# Mutations in a minibinder designed against SsaO

The target was the Salmonella secretion system apparatus protein SsaO.

Target sequence: METLLEIIARREKQLRGKLTVLDQQQQAIITEQQICQTRALAVSTRLKELMGWQGTLSCHLLLDKKQQMAGLFTQAQSFLTQRQQLENQYQQLVSRRSELQKNFNALMKKKEKITMVLSDAYYQS

Starting binder sequence: MIAEFIRNLLSFLRRATAPPSSREPLEEAKRAVERALEEGSDEARIRAFLSFLSAPETGPFRFSR

Nothing was tested at the bench; all structures and effects on binding were computed predictions.

## 1. p.Glu4Asp/p.Ala55Ser

The p.Glu4Asp/p.Ala55Ser mutant was predicted to bind the target better than the starting design. In binder helix 1, Glu4 had formed a hydrogen bond with target Ser44 and a salt bridge with Lys48, whereas the shorter Asp4 made no lasting contact. In a binder loop, Ala55 had bonded to target Lys66 through its backbone, and Ser55 did so through its side chain. The new hydroxyl may have outweighed the lost contacts, although neither mutation was examined alone. This mutant became the parent sequence.

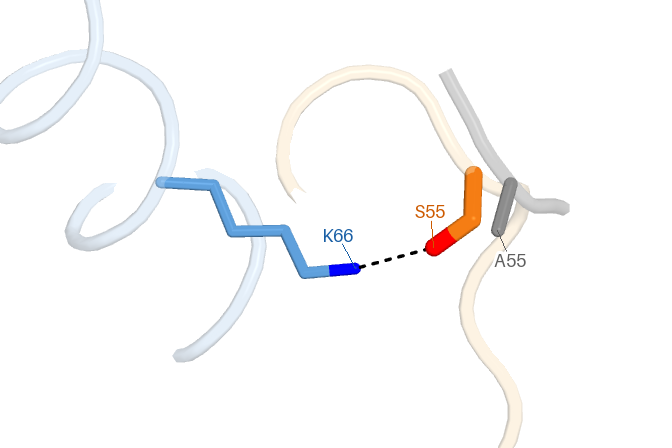
Close-up of p.Ala55Ser with target Lys66, showing the old side chain in gray, the new one in orange and the target residue in blue. These views use one predicted model apiece and draw its polar contacts as dashes; the description keeps to bonds found in a majority of the models.

## 2. p.Glu57Arg/p.Phe61Met

With p.Glu57Arg/p.Phe61Met introduced, predicted affinity fell sharply, and the binder could not be placed reliably. Binder loop residue Glu57 had lain against target Leu62 and paired with Lys66, while strand residue Phe61 had touched target Leu62 and bonded to the Leu57 backbone. Arginine may have repelled the lysine, and methionine lacked the flat aromatic surface. The parent sequence was retained.

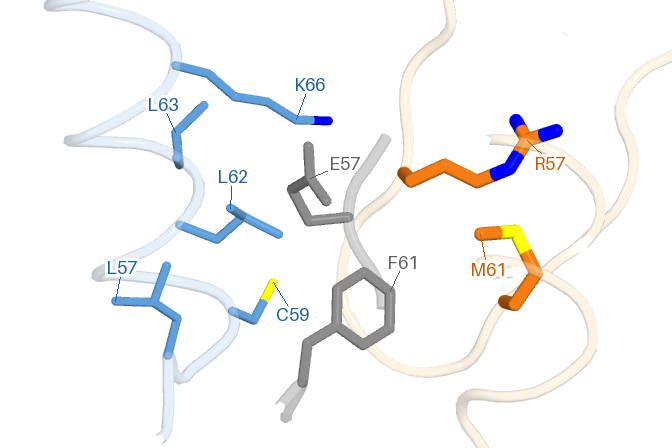
The p.Glu57Arg/p.Phe61Met mutant superimposed on the parent pose, with target Leu57, Leu62 and Lys66.

## 3. p.Phe5Gly/p.Glu57Met

The computed binding outlook for p.Phe5Gly/p.Glu57Met was strongly negative, and no dependable complex emerged. Phe5, in binder helix 1, had covered target Ser44, Leu47, Phe73 and Ala76. Glycine probably left a cavity and loosened the helix, while Met57 could not form the salt bridge to target Lys66. Neither mutation was kept.

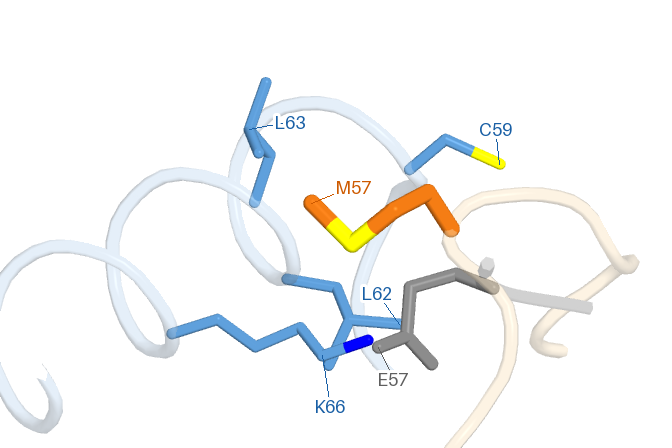
The p.Glu57Met site with target Cys59, Leu62, Leu63 and Lys66.

## 4. p.Phe5Ile/p.Phe61Trp

According to the prediction, p.Phe5Ile/p.Phe61Trp made the binder better at holding the target. Binder Ile5 kept target Leu47 and Phe73 as partners but did not reach Ser44 or Ala76 in this model. Binder Trp61 preserved the backbone bond to target Leu57 and the contact with Leu62. The larger ring may have buried more surface, but no new contact explained the gain. The pair was carried forward.

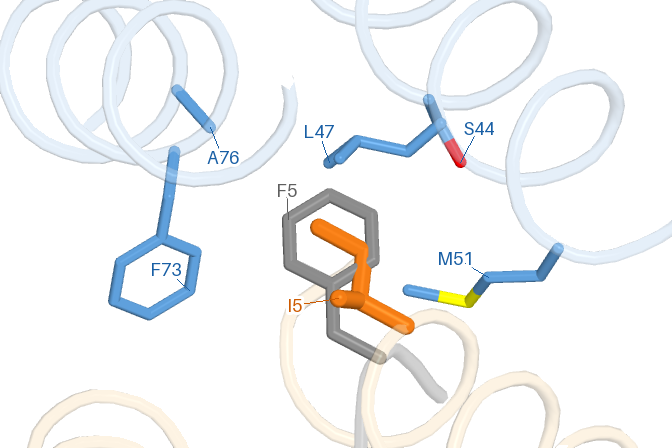
The p.Phe5Ile site with target Ser44, Leu47, Phe73 and Ala76.

## 5. p.Glu57Val/p.Phe63Trp

The modelled affinity conferred by p.Glu57Val/p.Phe63Trp roughly equalled that of the parent sequence. Binder Val57 gave up the salt bridge but rested against target Cys59, Leu62, Leu63 and Lys66. In the binder strand, Trp63 kept the backbone bond to target Gly55 and contacts with Trp53 and Leu57, and added Leu62. Extra nonpolar contact may have offset the lost charge pair. The parent sequence was unchanged.

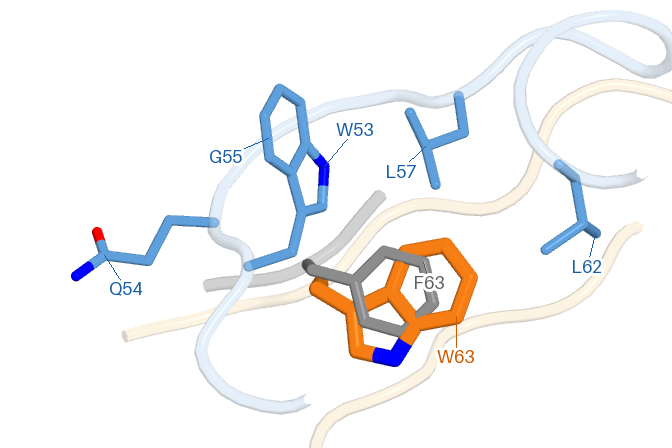
The p.Phe63Trp site with target Trp53, Gly55, Leu57 and Leu62.

## 6. p.Ile2Leu/p.Leu50Asn/p.Phe52Tyr/p.Glu57Val

Should the binder carry p.Ile2Leu/p.Leu50Asn/p.Phe52Tyr/p.Glu57Val, its affinity was expected to rise. Leu2 in binder helix 1 met target Phe73 and Leu80, as isoleucine had. In binder helix 3, Asn50 largely withdrew from target Phe73, while Tyr52 kept its backbone bond and packing with target Lys66 and added Met69. Binder Val57 exchanged the salt bridge for contact with target Cys59, remaining against Leu62 and Lys66. Elsewhere, binder Ile46 gained target Gln77 and binder Phe12 lost target Met69. No single mutation could be credited, and all four entered the parent sequence.

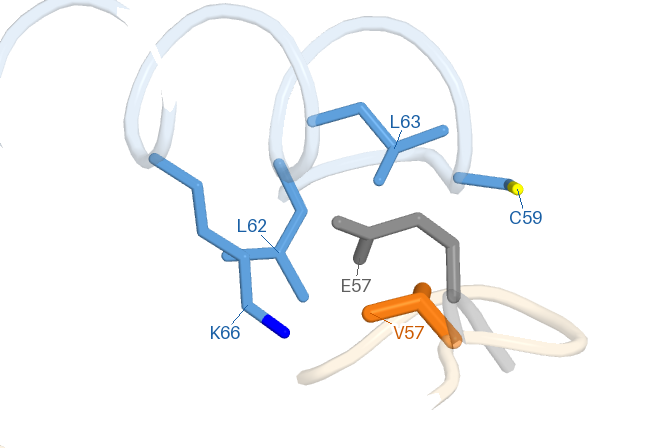
The p.Glu57Val site with target Cys59, Leu62, Leu63 and Lys66.

## 7. p.Leu9Val/p.Tyr52Lys

The p.Leu9Val/p.Tyr52Lys mutant was predicted to bind far worse, and its placement was uncertain. Leu9 in binder helix 1 had contacted target Met51, which the shorter valine might not reach. Binder Lys52 replaced a ring lying against target Lys66 and Met69 with a positive charge, possibly causing repulsion. Both mutations were discarded.

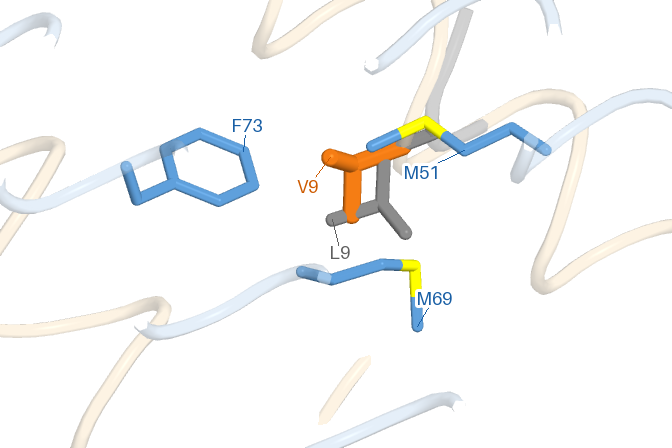
The p.Leu9Val site with target Met51, Met69 and Phe73.

## 8. p.Met1Arg/p.Leu9Gln/p.Asp42Asn/p.Ile46Met

With p.Met1Arg/p.Leu9Gln/p.Asp42Asn/p.Ile46Met introduced, computed affinity dropped steeply, and the binder sat differently on the target. Its N-terminal Met1 had touched target Ala40, Ala76 and Leu80, but Arg1 found no stable partner. Binder Gln9 left target Met51 and hydrogen-bonded to Lys66. In binder helix 3, Asn42 bonded to target Gln77 and Thr81, whereas aspartate had only grazed Leu80, and Met46 kept target Phe73 but lost Gln77. The new polar bonds apparently did not replace the lost hydrophobic packing. The parent sequence stood.

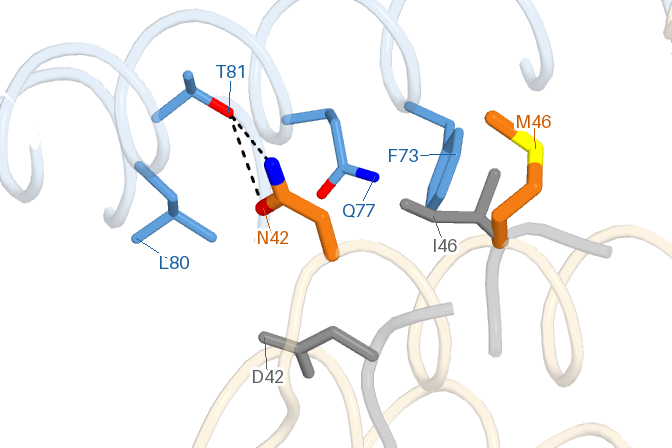
The p.Asp42Asn/p.Ile46Met sites with target Phe73, Gln77, Leu80 and Thr81.

## 9. p.Asn8Asp/p.Phe63Trp

For p.Asn8Asp/p.Phe63Trp, the predicted effect on binding was about neutral. Asp8 in binder helix 1 lay against target Lys48 and Met51, like asparagine, without forming a salt bridge. Binder Trp63 reproduced the contacts of Phe63, which in this parent already included target Leu62, so the larger ring seemed to offer little. Binder Phe12 regained target Met69. The mutations were not adopted.

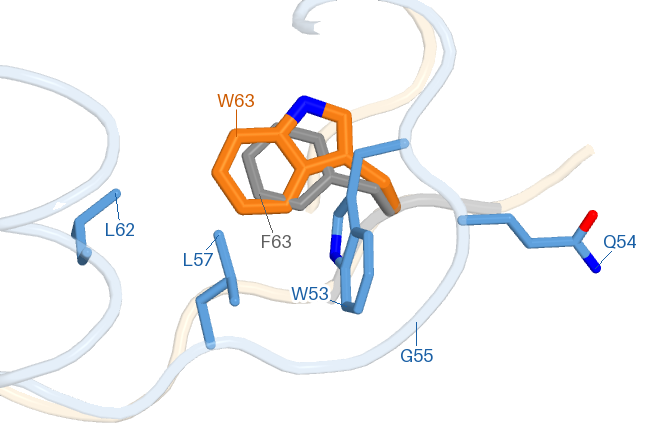
The p.Phe63Trp site beside target Trp53, Gln54, Leu57 and Leu62.

## 10. p.Leu9Met/p.Leu53Phe

In the prediction, p.Leu9Met/p.Leu53Phe made the binder worse at holding the target. Binder Met9 still touched target Met51, and Phe53 in binder helix 3 added target Met69 to the existing contacts with Lys66 and Ala70. These contacts did not explain the decline, though methionine's flexibility or the ring's bulk may have carried a cost. The parent sequence was retained.

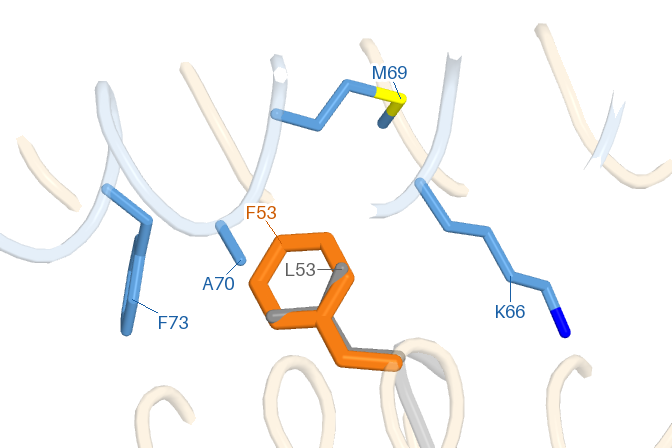
The p.Leu53Phe site with target Lys66, Met69, Ala70 and Phe73.

## 11. p.Ile46Asp/p.Arg62Lys

The predicted affinity of p.Ile46Asp/p.Arg62Lys trailed far behind that of the parent sequence, and no trustworthy binding mode was found. Binder Ile46 had rested on target Phe73 and Gln77, while strand residue Arg62 had only skimmed target Gly55 and Thr56. A carboxylate beside the aromatic ring seemed a likelier cause than the conservative lysine exchange, but the two were not separated. Neither was kept.

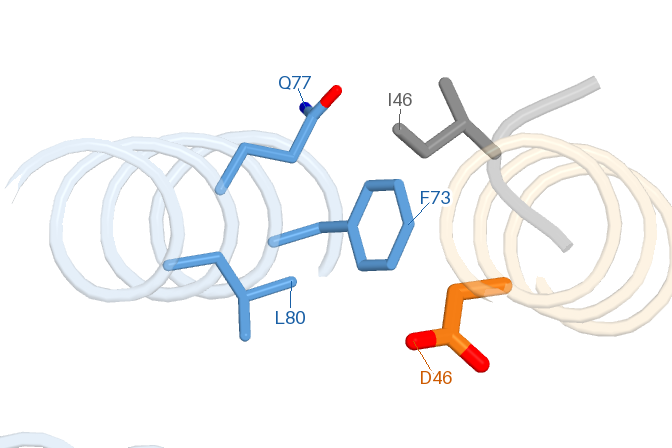
The p.Ile46Asp site, with the mutant overlaid on the parent pose, beside target Phe73, Gln77 and Leu80.

## 12. p.Ile5Val/p.Phe12Gln/p.Arg45Ala/p.Pro60Ser

A binder carrying p.Ile5Val/p.Phe12Gln/p.Arg45Ala/p.Pro60Ser was expected to lose affinity. In binder helix 1, Val5 kept target Ser44, Leu47 and Phe73, and Gln12 touched target Trp53 as well as Met51. Binder Ala45 (helix 3) and Ser60 (loop) remained peripheral. Binder Arg15 lost its bond to the target Met51 backbone, although binder Leu53 gained target Met69 and binder Gly59 gained a backbone bond to target Cys59. Reduced hydrophobic bulk along helix 1 was one possible cause. The parent sequence was unchanged.

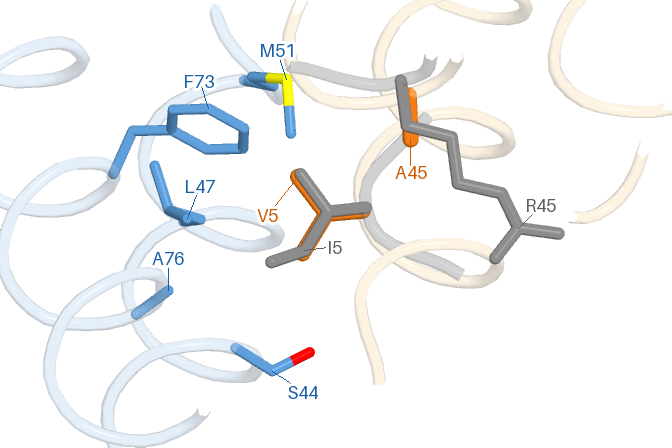
The p.Ile5Val/p.Arg45Ala sites with target Ser44, Leu47, Met51 and Phe73.

## 13. p.Phe49Leu/p.Tyr52Phe/p.Leu53Met/p.Arg65Asp

The p.Phe49Leu/p.Tyr52Phe/p.Leu53Met/p.Arg65Asp mutant was modelled as binding the target worse. In binder helix 3, Phe49 had spanned target Met69 and Phe73, but Leu49 reached only Phe73. Binder Phe52 matched the tyrosine's contacts, and Met53 traded target Lys66 for Phe73. The binder's C-terminal Asp65 kept little of arginine's contact with target Gln54. Binder Leu2 and Phe63 lost target Phe73 and Leu62, respectively, while binder Phe12 gained target Lys65 and Met69. The rearranged packing may have fitted less closely, and the mutant was set aside.

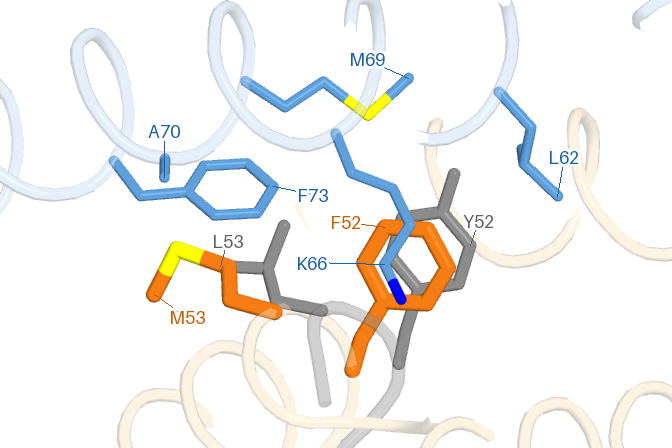
The p.Tyr52Phe/p.Leu53Met sites with target Lys66, Met69, Ala70 and Phe73.

## 14. p.Asp42Leu/p.Phe49His

Once p.Asp42Leu/p.Phe49His was introduced, predicted affinity fell markedly, leaving the bound arrangement unresolved. Binder Asp42 had been only marginally near target Leu80, whereas binder Phe49 had lain on target Met69 and Phe73. The smaller, more polar histidine probably suited that nonpolar patch poorly, although an effect of Leu42 could not be excluded. The parent sequence stood.

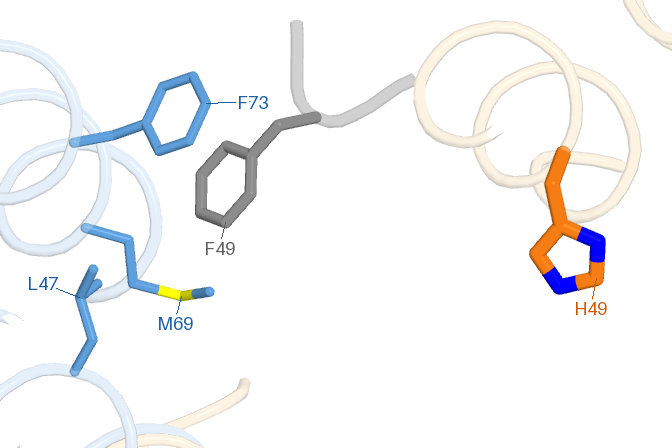
The p.Phe49His site, with the mutant superimposed on the parent pose, beside target Leu47, Met69 and Phe73.

## 15. p.Phe12Leu/p.Arg62Gln/p.Ser64Ile/p.Arg65Gln

The modelled binding outlook for p.Phe12Leu/p.Arg62Gln/p.Ser64Ile/p.Arg65Gln was negative. Binder Leu12 still met target Met51, Gln62 stayed at the interface margin, and binder Leu53 gained target Met69. In the binder's tail, Ile64 lost serine's faint contact with target Gln54, and Gln65 merely brushed that residue, against which arginine had packed. A looser tail or the missing ring at position 12 may have contributed. None of the mutations was kept.

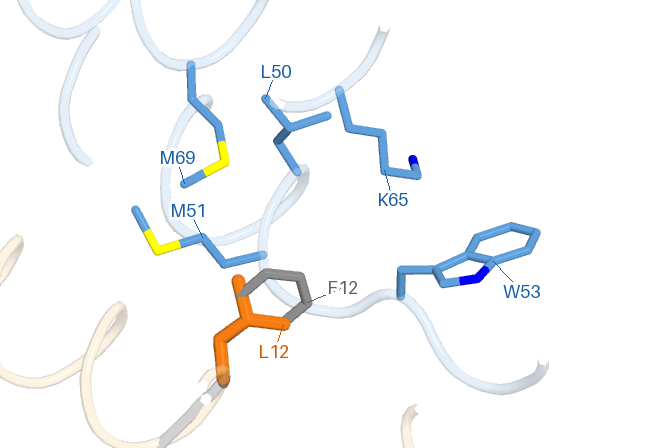
The p.Phe12Leu site with target Met51, Trp53, Lys65 and Met69.

## 16. p.Leu9Glu/p.Phe49Ile

According to the prediction, p.Leu9Glu/p.Phe49Ile weakened the binder's hold on the target. Binder Glu9 left target Met51 for a salt bridge with Lys65 and contact with Met69, while binder Ile49 kept only target Phe73. Binder Asn8, Tyr52 and Phe63 lost target Lys48, Met69 and Trp53, respectively, although binder Phe12 gained target Lys65 and binder Leu53 gained target Met69. The new charge pair apparently did not compensate for the disturbed packing, and the parent sequence was retained.

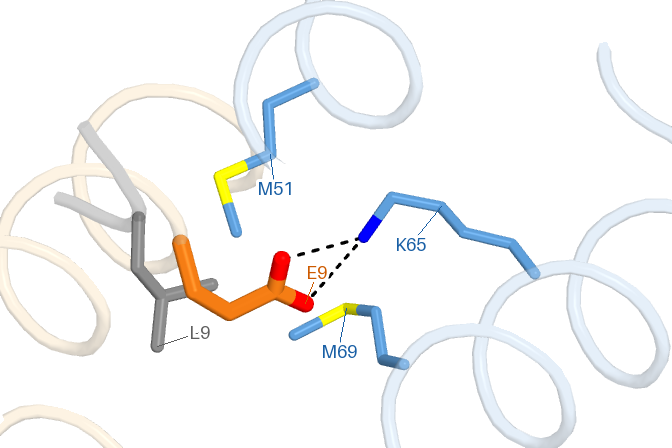
The p.Leu9Glu site with target Met51, Lys65 and Met69.

## Final design and target preferences

The best design was mutant 6, which carried p.Ile2Leu/p.Glu4Asp/p.Phe5Ile/p.Leu50Asn/p.Phe52Tyr/p.Ala55Ser/p.Glu57Val/p.Phe61Trp relative to the start. It was predicted to bind far better than the starting design, with a confidently modelled interface.

Final binder sequence: MLADIIRNLLSFLRRATAPPSSREPLEEAKRAVERALEEGSDEARIRAFNSYLSSPVTGPWRFSR

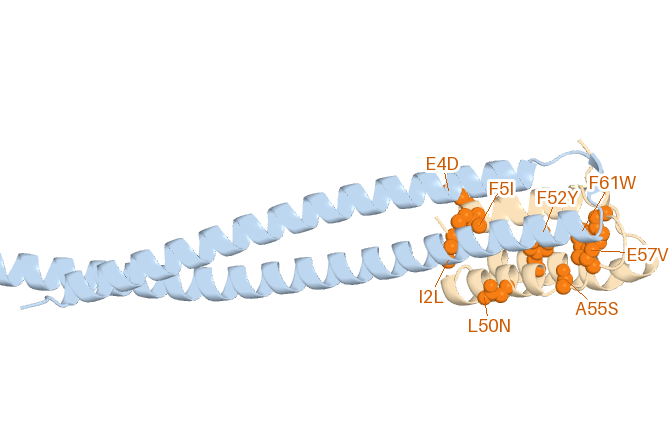
The whole final complex, with the target in pale blue, the binder in pale orange and side chains that differ from the start as orange spheres.

Because mutations were always combined, preferences at single positions remained inferences. The predictions favored hydrophobic coverage of target Leu47, Met51, Met69, Phe73 and Leu80, supplied by binder Met1, Leu2, Ile5, Leu9, Phe12, Ile46 and Phe49. Around target Lys66, they favored an aromatic residue at binder position 52, leucine at 53, a small hydrogen-bonding serine at 55 and valine at 57, where a salt bridge was dispensable. Aromatic residues at binder positions 61 and 63 accompanied backbone pairing with target Leu57 and Gly55. Binder Arg15 bonded to the backbone of target Met51 and Trp53, and binder Arg65 lay against target Gln54.

The predictions disfavored combinations that placed glycine or valine at binder position 5, replaced Leu9, Phe12, Ile46, Phe49, Leu53 or Arg65, or put a positive charge at 52 or 57. Overall, they favored preserving the hydrophobic center and the strand pairing over exchanging central packing for new polar bonds.